# Designing a nanobody against a RelE family toxin

The target is a type II toxin-antitoxin system RelE family toxin from Desulfonatronovibrionaceae.

Target sequence: MSLASWKIRFDRHAKKELLSLDRQGQADIWSYLLNRIAPAEDPRIYGDPLRKDLAGFWKYRVGSYRIIVEIRDQELVVLVVRVGNRKNVYGGH

Starting nanobody, numbered sequentially: EVQLVESGGGLVQAGGSLRLSCAASGSTVRILVAGWYRQAPGKQRVVVASIFSDGVTIYSNSVKGRFTISRDNAKNTVYLQMNSLKPEDTAVYYCWLFAESGEIYWGQGTQVTVSS

In silico complex, binder last:
Amino acid sequence: MSLASWKIRFDRHAKKELLSLDRQGQADIWSYLLNRIAPAEDPRIYGDPLRKDLAGFWKYRVGSYRIIVEIRDQELVVLVVRVGNRKNVYGGH
Amino acid sequence: EVQLVESGGGLVQAGGSLRLSCAASGSTVRILVAGWYRQAPGKQRVVVASIFSDGVTIYSNSVKGRFTISRDNAKNTVYLQMNSLKPEDTAVYYCWLFAESGEIYWGQGTQVTVSS
């Protein structure tokens, strides 16, 4: 596997959030992660950094959905920590 | 560690058929969702088919009615039956699995070439 291939992992909370979406929403999110994020040299270029309480995390937009990740350079892992509709994932931020 | 091995690719004439298989080697994993994506030279990767644990399937518009995804839960194996193949189906096909652990795995791919 090349250096430009990132592993994608969902934490337990994000997994639950993903599985609660309708099937097309799940498919759109997998398509985004597999097609754009996993093969990226730097997955940060597709996202926006978060600030304040979420400093160190990154956000991706997939249609009406938002994905919040932690990017772990030493492990080459993109850890998904939140998944949801933009109204839900932005709760209080 | 779990590795995915795709097989069944090859050269086929337009209108022909191929059946791809994807098997996990190593430990058995529980698969929540599985699928196939493809990448043609110079193009973005495209997810073409997905199958959920309850058997629901989703296809891209470009392959609906021609491709059928299926899974054998006992063998943790995913299949893609490709009928009525067209030159634009030429690509490397990768399977991917979303496991109960929260991890996504994908294989090294198998080449499908459809000659006109």
């Amino acid at each position: 596997m090349s250096l430009a291939s990132w592993k994608i992992r969902f934490d337990r909370h994000a997994k639950k959030e993903l599985l609660s979406l309708d099937r097309q929403g799940q498919a759109d999110i997998w398509s985004y992660l597999l097609n754009r994020i996993a093969p990226a040299e730097d997955p940060r270029i597709y996202g926006d950094p978060l600030r304040k309480d979420l400093a160190g995390f990154w956000k991706y937009r997939v249609g009406s959905y938002r994905i919040i990740v932690e990017i772990r350079d030493q492990e080459l892992v993109v850890l998904v920590v939140r998944v949801g509709n933009r109204k839900n994932v932005y709760g209080g931020h | 560690e779990v590795q995915l091995v795709e097989s069944g690719g090859g050269l086929v004439q337009a209108g022909g058929s191929l059946r791809l298989s994807c098997a996990a080697s190593g430990s058995t994993v529980r698969i929540l969702v599985a699928g196939w994506y493809r990448q043609a030279p110079g193009k973005q990767r495209v997810v073409v088919a997905s199958i959920f644990s309850d058997g629901v399937t989703i296809y891209s518009n470009s392959v609906k009615g021609r491709f059928t995804i299926s899974r054998d839960n006992a063998k943790n194996t995913v299949y893609l039956q490709m009928n009525s193949l067209k030159p634009e189906d030429t690509a490397v096909y990768y399977c991917w699995l979303f496991a109960e652990s929260g991890e996504i795995y994908w294989g090294q791919g198998t080449q499908v070439t459809v000659s006109s």

All structures and outcomes here are computed, and none is measured by experiment.

## 1. V56D and G102E

Problem: Would V56D in CDR2 and G102E in CDR3 be worth keeping?

Solution: No, predicted binding declines. Asp56 forms a salt bridge with target Arg23, which valine only grazes. Glu102 keeps glycine's backbone hydrogen bond to target Phe10 and adds a salt bridge to Lys15. However, binder Phe98 loses target Leu18, and binder Trp106 loses Ala38. The new charge pairs may not repay that lost packing.

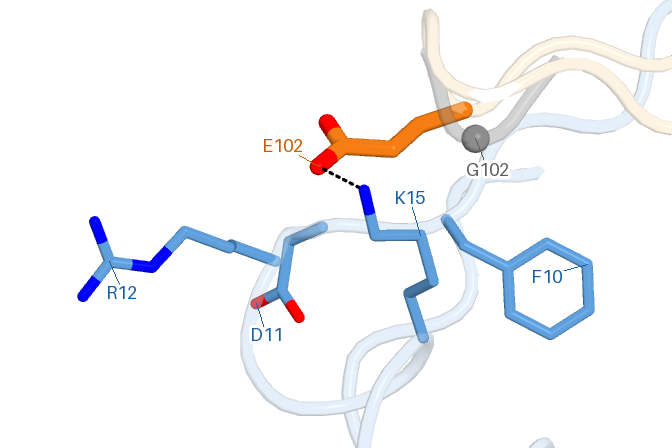
G102E near target Phe10 and Lys15, with the old side chain gray, the new one orange and target residues blue. Only one of the repeated predictions is pictured each time, with dashes for its possible hydrogen bonds; only those that persist from model to model count as bonds in the text.

## 2. F52M and D54A

Problem: Is the interaction likely to be reinforced by F52M and D54A in CDR2?

Solution: No, it is predicted to weaken. Phe52 lies against target Arg23 and Gln26, whereas methionine reaches only Arg23. Alanine cannot make Asp54's salt bridge to Arg23. Either loss could be responsible.

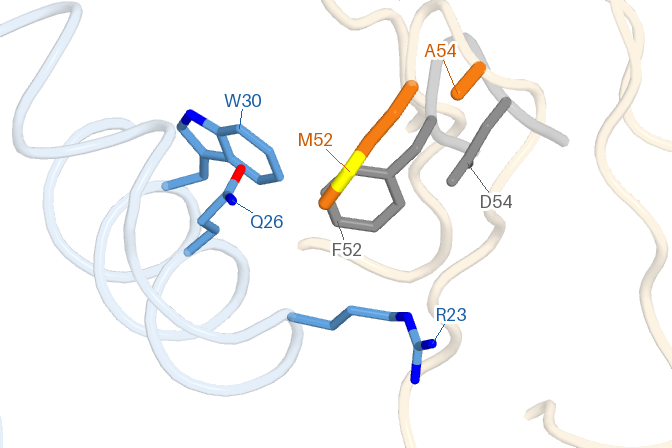
F52M and D54A beside target Arg23, Gln26 and Trp30.

## 3. G102D

Problem: Does G102D hurt binding?

Solution: Yes, badly, by prediction. Gly102 pairs its backbone with that of target Phe10, and the aspartate mutant has no reliable placement on the target. This close approach may suit a flexible residue without a side chain.

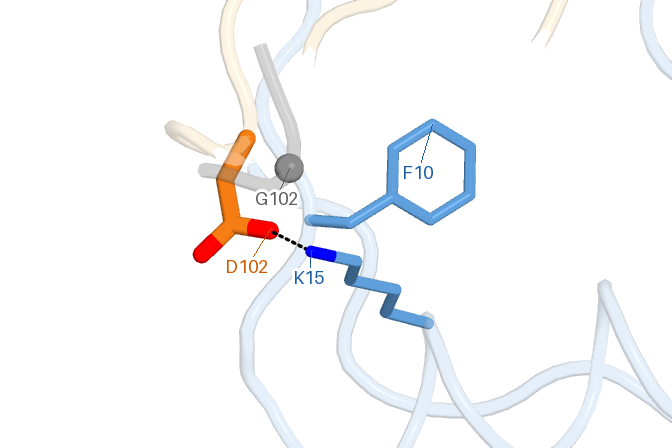
G102D beside target Phe10 and Lys15.

## 4. F52W

Problem: True or false: F52W would boost affinity.

Solution: True, predicted affinity goes up. Tryptophan keeps phenylalanine's packing on target Arg23 and Gln26 and adds a hydrogen bond to Gln26, while binder Ile58 gains contact with Gln24. A broad ring with a hydrogen-bond donor seems to suit this polar helix face. This mutant becomes the best design so far.

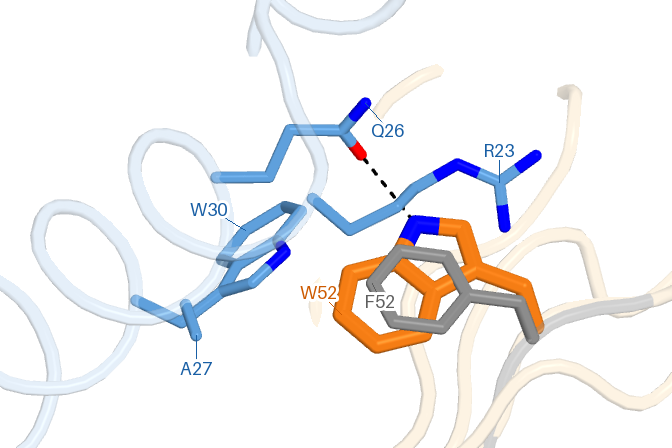
F52W beside target Arg23, Gln26, Ala27 and Trp30.

## 5. F98K and E100D

Problem: Do F98K and E100D in CDR3 push affinity up or down?

Solution: Sharply down, in the prediction, with no dependable binding arrangement. Before replacement, Phe98 nestles among target Phe10, Lys15, Leu18 and Trp30, and Glu100 makes a backbone hydrogen bond to Lys15. A charged lysine in that largely hydrophobic patch is the likelier cause.

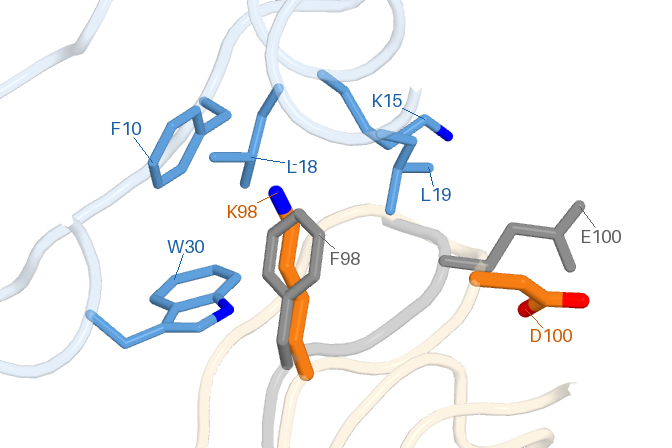
F98K and E100D, laid onto the earlier design's pose, near target Phe10, Lys15, Leu18 and Trp30.

## 6. S101T and I104M

Problem: If S101T and I104M in CDR3 were adopted, would they be worth keeping?

Solution: Yes, modelled binding improves. Thr101, like serine, only brushes target Phe10. Met104 keeps isoleucine's backbone bond to target Ile8 and its packing on Ile8 and Trp30, and also reaches Phe10 and Leu34. That reach may help, though neither replacement is tested alone. Both enter the best design so far.

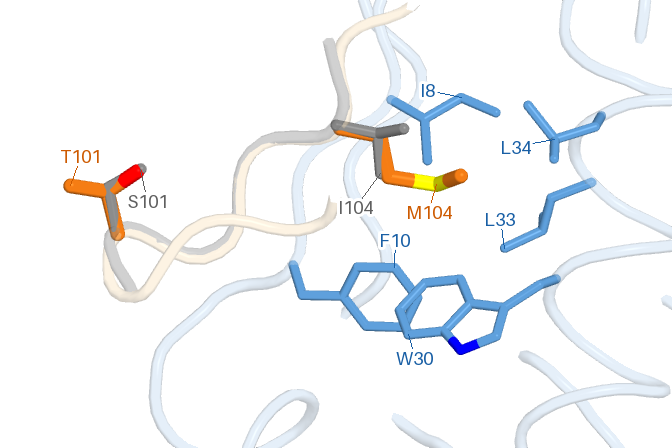
I104M and S101T near target Ile8, Phe10, Trp30 and Leu34.

## 7. V56A

Problem: Is V56A likely to reinforce the interaction?

Solution: No, the prediction leaves it about as is. Alanine rests against target Arg23 as valine does, so valine's extra methyl groups seem to add little. Val56 stays.

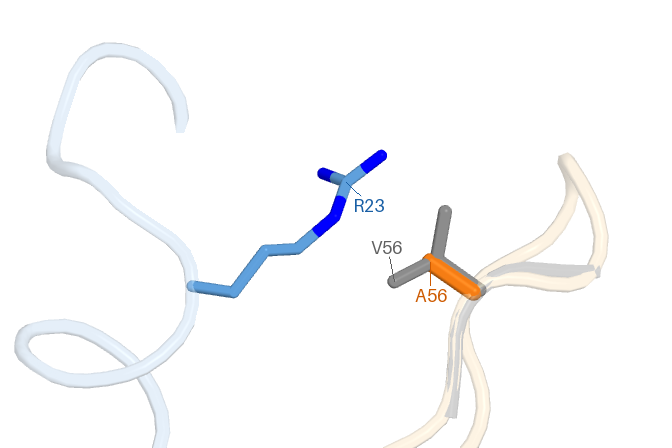
V56A beside target Arg23.

## 8. D54N and F98L

Problem: Do D54N and F98L hurt binding?

Solution: Yes, predicted binding suffers greatly, and the complex becomes uncertain. Asparagine lacks the charge that pairs Asp54 with target Arg23. Leucine is hydrophobic but may not fill the space Phe98 occupies between target Phe10 and Trp30. Their effects cannot be separated.

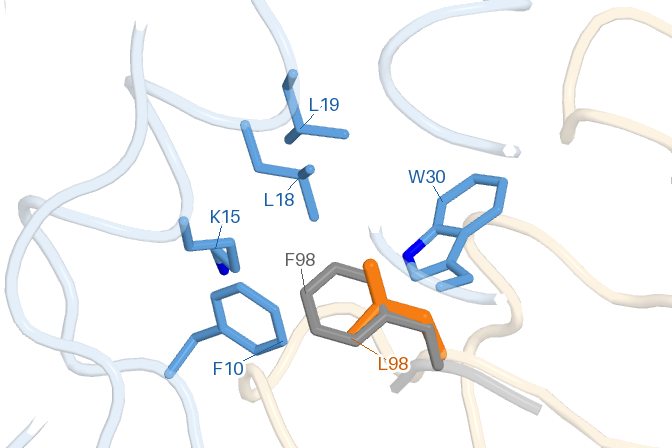
F98L among target Phe10, Lys15, Leu18 and Trp30.

## 9. F98Y and G102S

Problem: True or false: F98Y and G102S would raise affinity.

Solution: False; computed affinity falls steeply, and no convincing complex emerges. Tyrosine brings a hydroxyl to Phe98's hydrophobic surroundings, and serine adds a side chain where Gly102 meets the backbone of target Phe10. Either could disturb the fit.

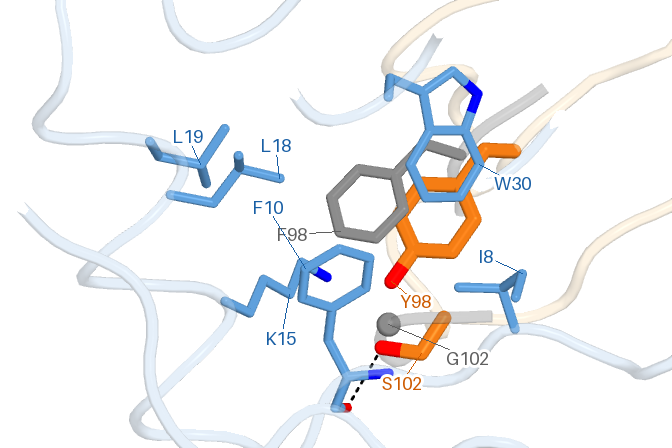
F98Y and G102S near target Ile8, Phe10, Leu18 and Trp30.

## 10. T28K and E100D

Problem: Which way do T28K in CDR1 and E100D move affinity?

Solution: Neither way, the prediction suggests, so neither is kept. Position 28 makes no lasting target contact as threonine or lysine. Asp100 retains the hydrogen bond to target Lys15, which uses the binder's backbone. This tolerance points to F98K as the trouble in mutant 5.

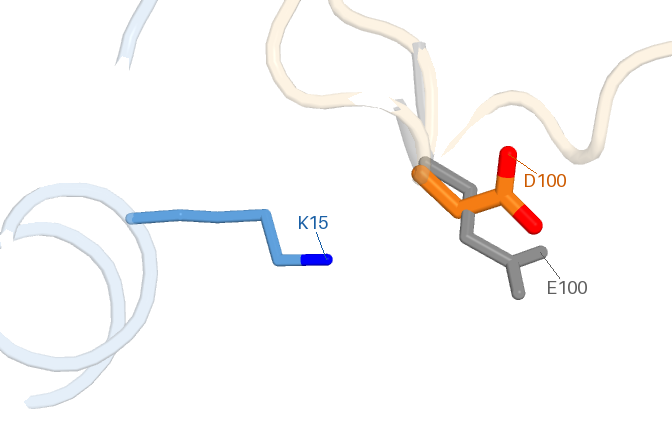
E100D beside target Lys15.

## 11. E103P

Problem: Would E103P in CDR3 be worth adopting?

Solution: No, predicted binding declines sharply. Proline touches target Arg9 as glutamate does, but neighboring binder Gly102 loses its backbone bond to Phe10. Proline's rigid ring probably distorts the backbone pairing. New contacts, from binder Phe98 to target Leu19 and binder Ala99 to Lys15, do not compensate.

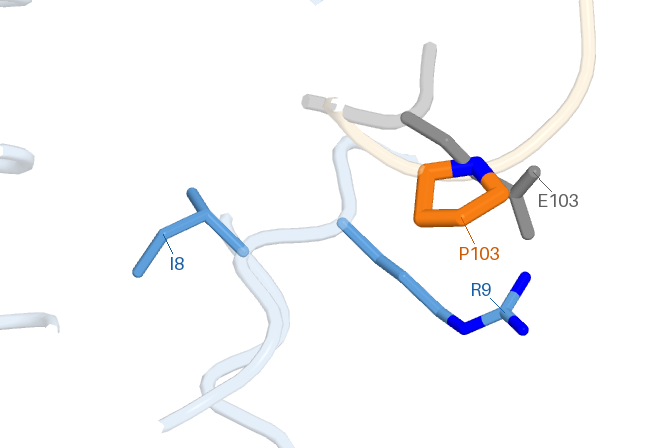
E103P beside target Ile8 and Arg9.

## 12. W52L

Problem: Would W52L strengthen the interaction?

Solution: No, it is expected to undermine it. Leucine still meets target Arg23 but gives up tryptophan's packing and hydrogen bond with Gln26. Methionine also misses Gln26, suggesting that an aromatic ring best spans both residues.

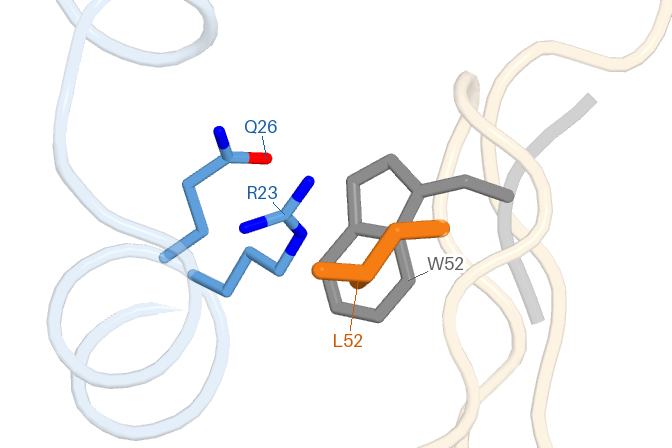
W52L beside target Arg23 and Gln26.

## 13. I58R and F98V

Problem: Is binding harmed by I58R in CDR2 and F98V?

Solution: Yes, severely in the model, which finds no trustworthy docked position. Ile58 lies against target Arg23 and Gln24, where another arginine could be repelled. Valine is probably too small to cover Phe98's patch. Either or both may be at fault.

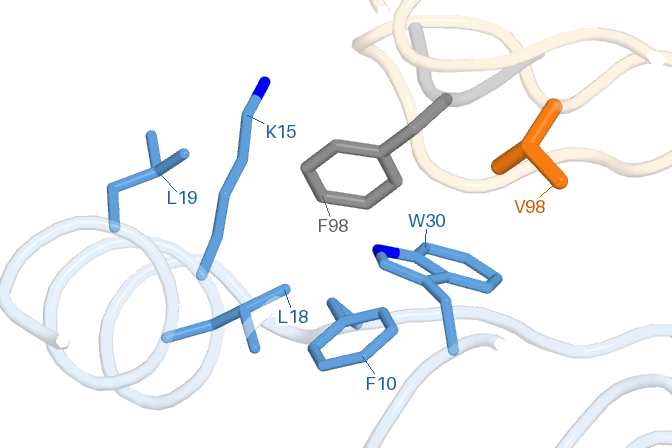
F98V among target Phe10, Lys15, Leu18 and Trp30.

## 14. L32A and I58Y

Problem: True or false: L32A in CDR1 and I58Y would boost affinity.

Solution: False; predicted affinity drops a long way. Ala32 loses leucine's faint touch on target Leu19. Tyr58 keeps isoleucine's contacts, adds target Ala27 and hydrogen-bonds to Gln24. Elsewhere, despite some gains, binder Asp54 loses its salt bridge to Arg23, Phe98 leaves target Trp30, and binder Arg45 leaves Pro39. The binder may shift at the expense of more valuable contacts.

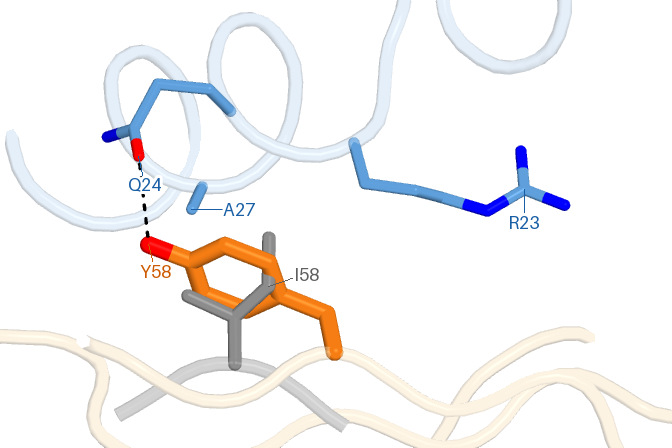
I58Y beside target Arg23, Gln24 and Ala27.

## 15. D54N and W96Q

Problem: Do D54N and W96Q in CDR3 send affinity up or down?

Solution: Far down, by prediction, leaving the binding mode unresolved. Asn54 again removes the charge facing target Arg23. Trp96 covers target Trp30 and Leu34, a hydrophobic surface that smaller, polar glutamine probably suits poorly. Neither replacement can be singled out.

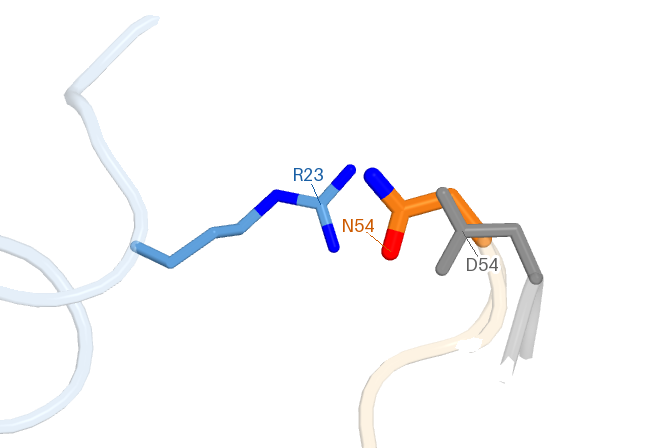
D54N, laid onto the earlier design's pose, beside target Arg23.

## 16. E103D and M104V

Problem: If E103D and M104V were adopted, would they be worth keeping?

Solution: Yes, computed binding improves. Asp103 forms a salt bridge with target Arg9, which Glu103 only packs against in the best design so far. Val104 gives up methionine's reach to target Phe10 and Leu34 but keeps Trp30 and both the packing and backbone bond with Ile8. Binder Leu32 gains target Lys15, and binder Val47 takes over from Arg45 in hydrogen-bonding to Asn35. The shorter acid and strand-favoring valine may together fit the target strand better. Both are carried forward.

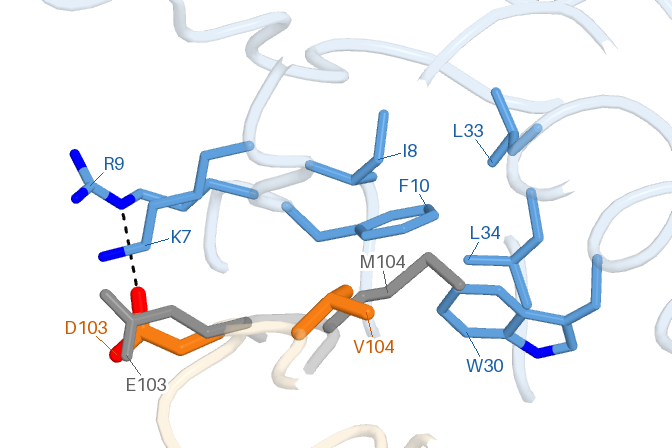
M104V and E103D near target Ile8, Arg9, Phe10 and Trp30.

## 17. V56T and E100D

Problem: Are V56T and E100D likely to reinforce the interaction?

Solution: No, predicted binding is essentially unchanged. Threonine, shaped much like valine, still leans on target Arg23, and Asp100 preserves the backbone bond to target Lys15. Neither is kept.

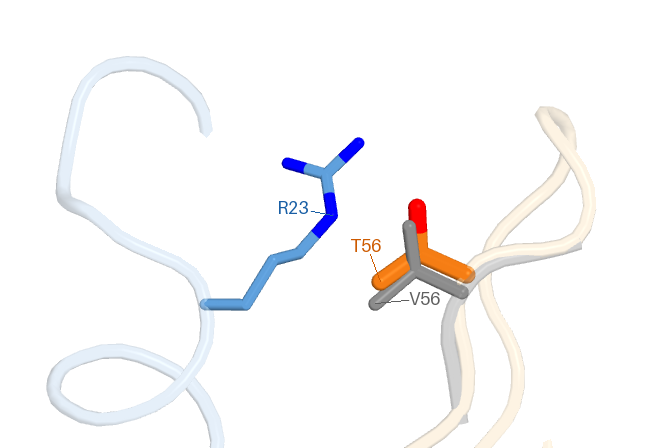
V56T beside target Arg23.

## The final design

Mutant 16 is the best overall and is predicted to bind far better than the start. It carries F52W, S101T, E103D and I104V.

Final sequence: EVQLVESGGGLVQAGGSLRLSCAASGSTVRILVAGWYRQAPGKQRVVVASIWSDGVTIYSNSVKGRFTISRDNAKNTVYLQMNSLKPEDTAVYYCWLFAETGDVYWGQGTQVTVSS

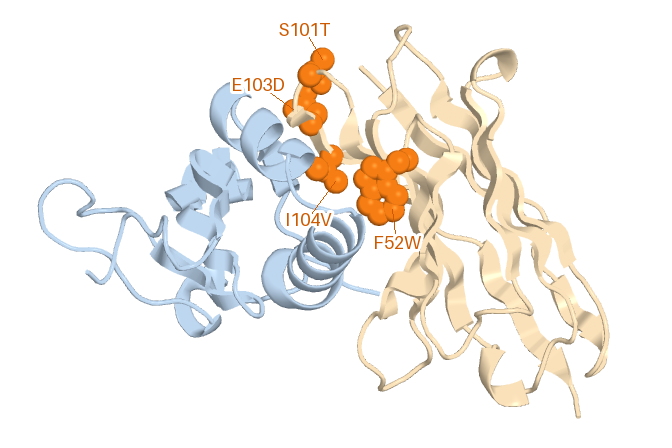
The final complex, with the target pale blue, the binder pale orange and side chains that differ from the start as orange spheres.

## What this target wants

The predictions favor a CDR3 whose backbone pairs with target Ile8 and Phe10. That stretch does best with glycine at binder position 102, aspartate at 103 facing target Arg9, and a hydrophobic residue such as valine at 104. Binder Phe98 and Trp96 cover the hydrophobic patch around target Trp30, while framework Arg45, Val47 and Trp106 meet the target around Leu34 and Asn35.

In CDR2, the predictions favor Trp52 against target Gln26, with Asp54 and Ile58 beside Arg23. Binder positions 28, 56 and 100 tolerate some change without gain.

They argue against proline at binder position 103, side chains at 102 and nonaromatic residues at 52. Every mutant replacing binder Asp54, Ile58, Trp96 or Phe98 also fares worse, although each carries a second replacement. New salt bridges or hydrogen bonds appear to be a poor trade when they cost hydrophobic packing around Phe98.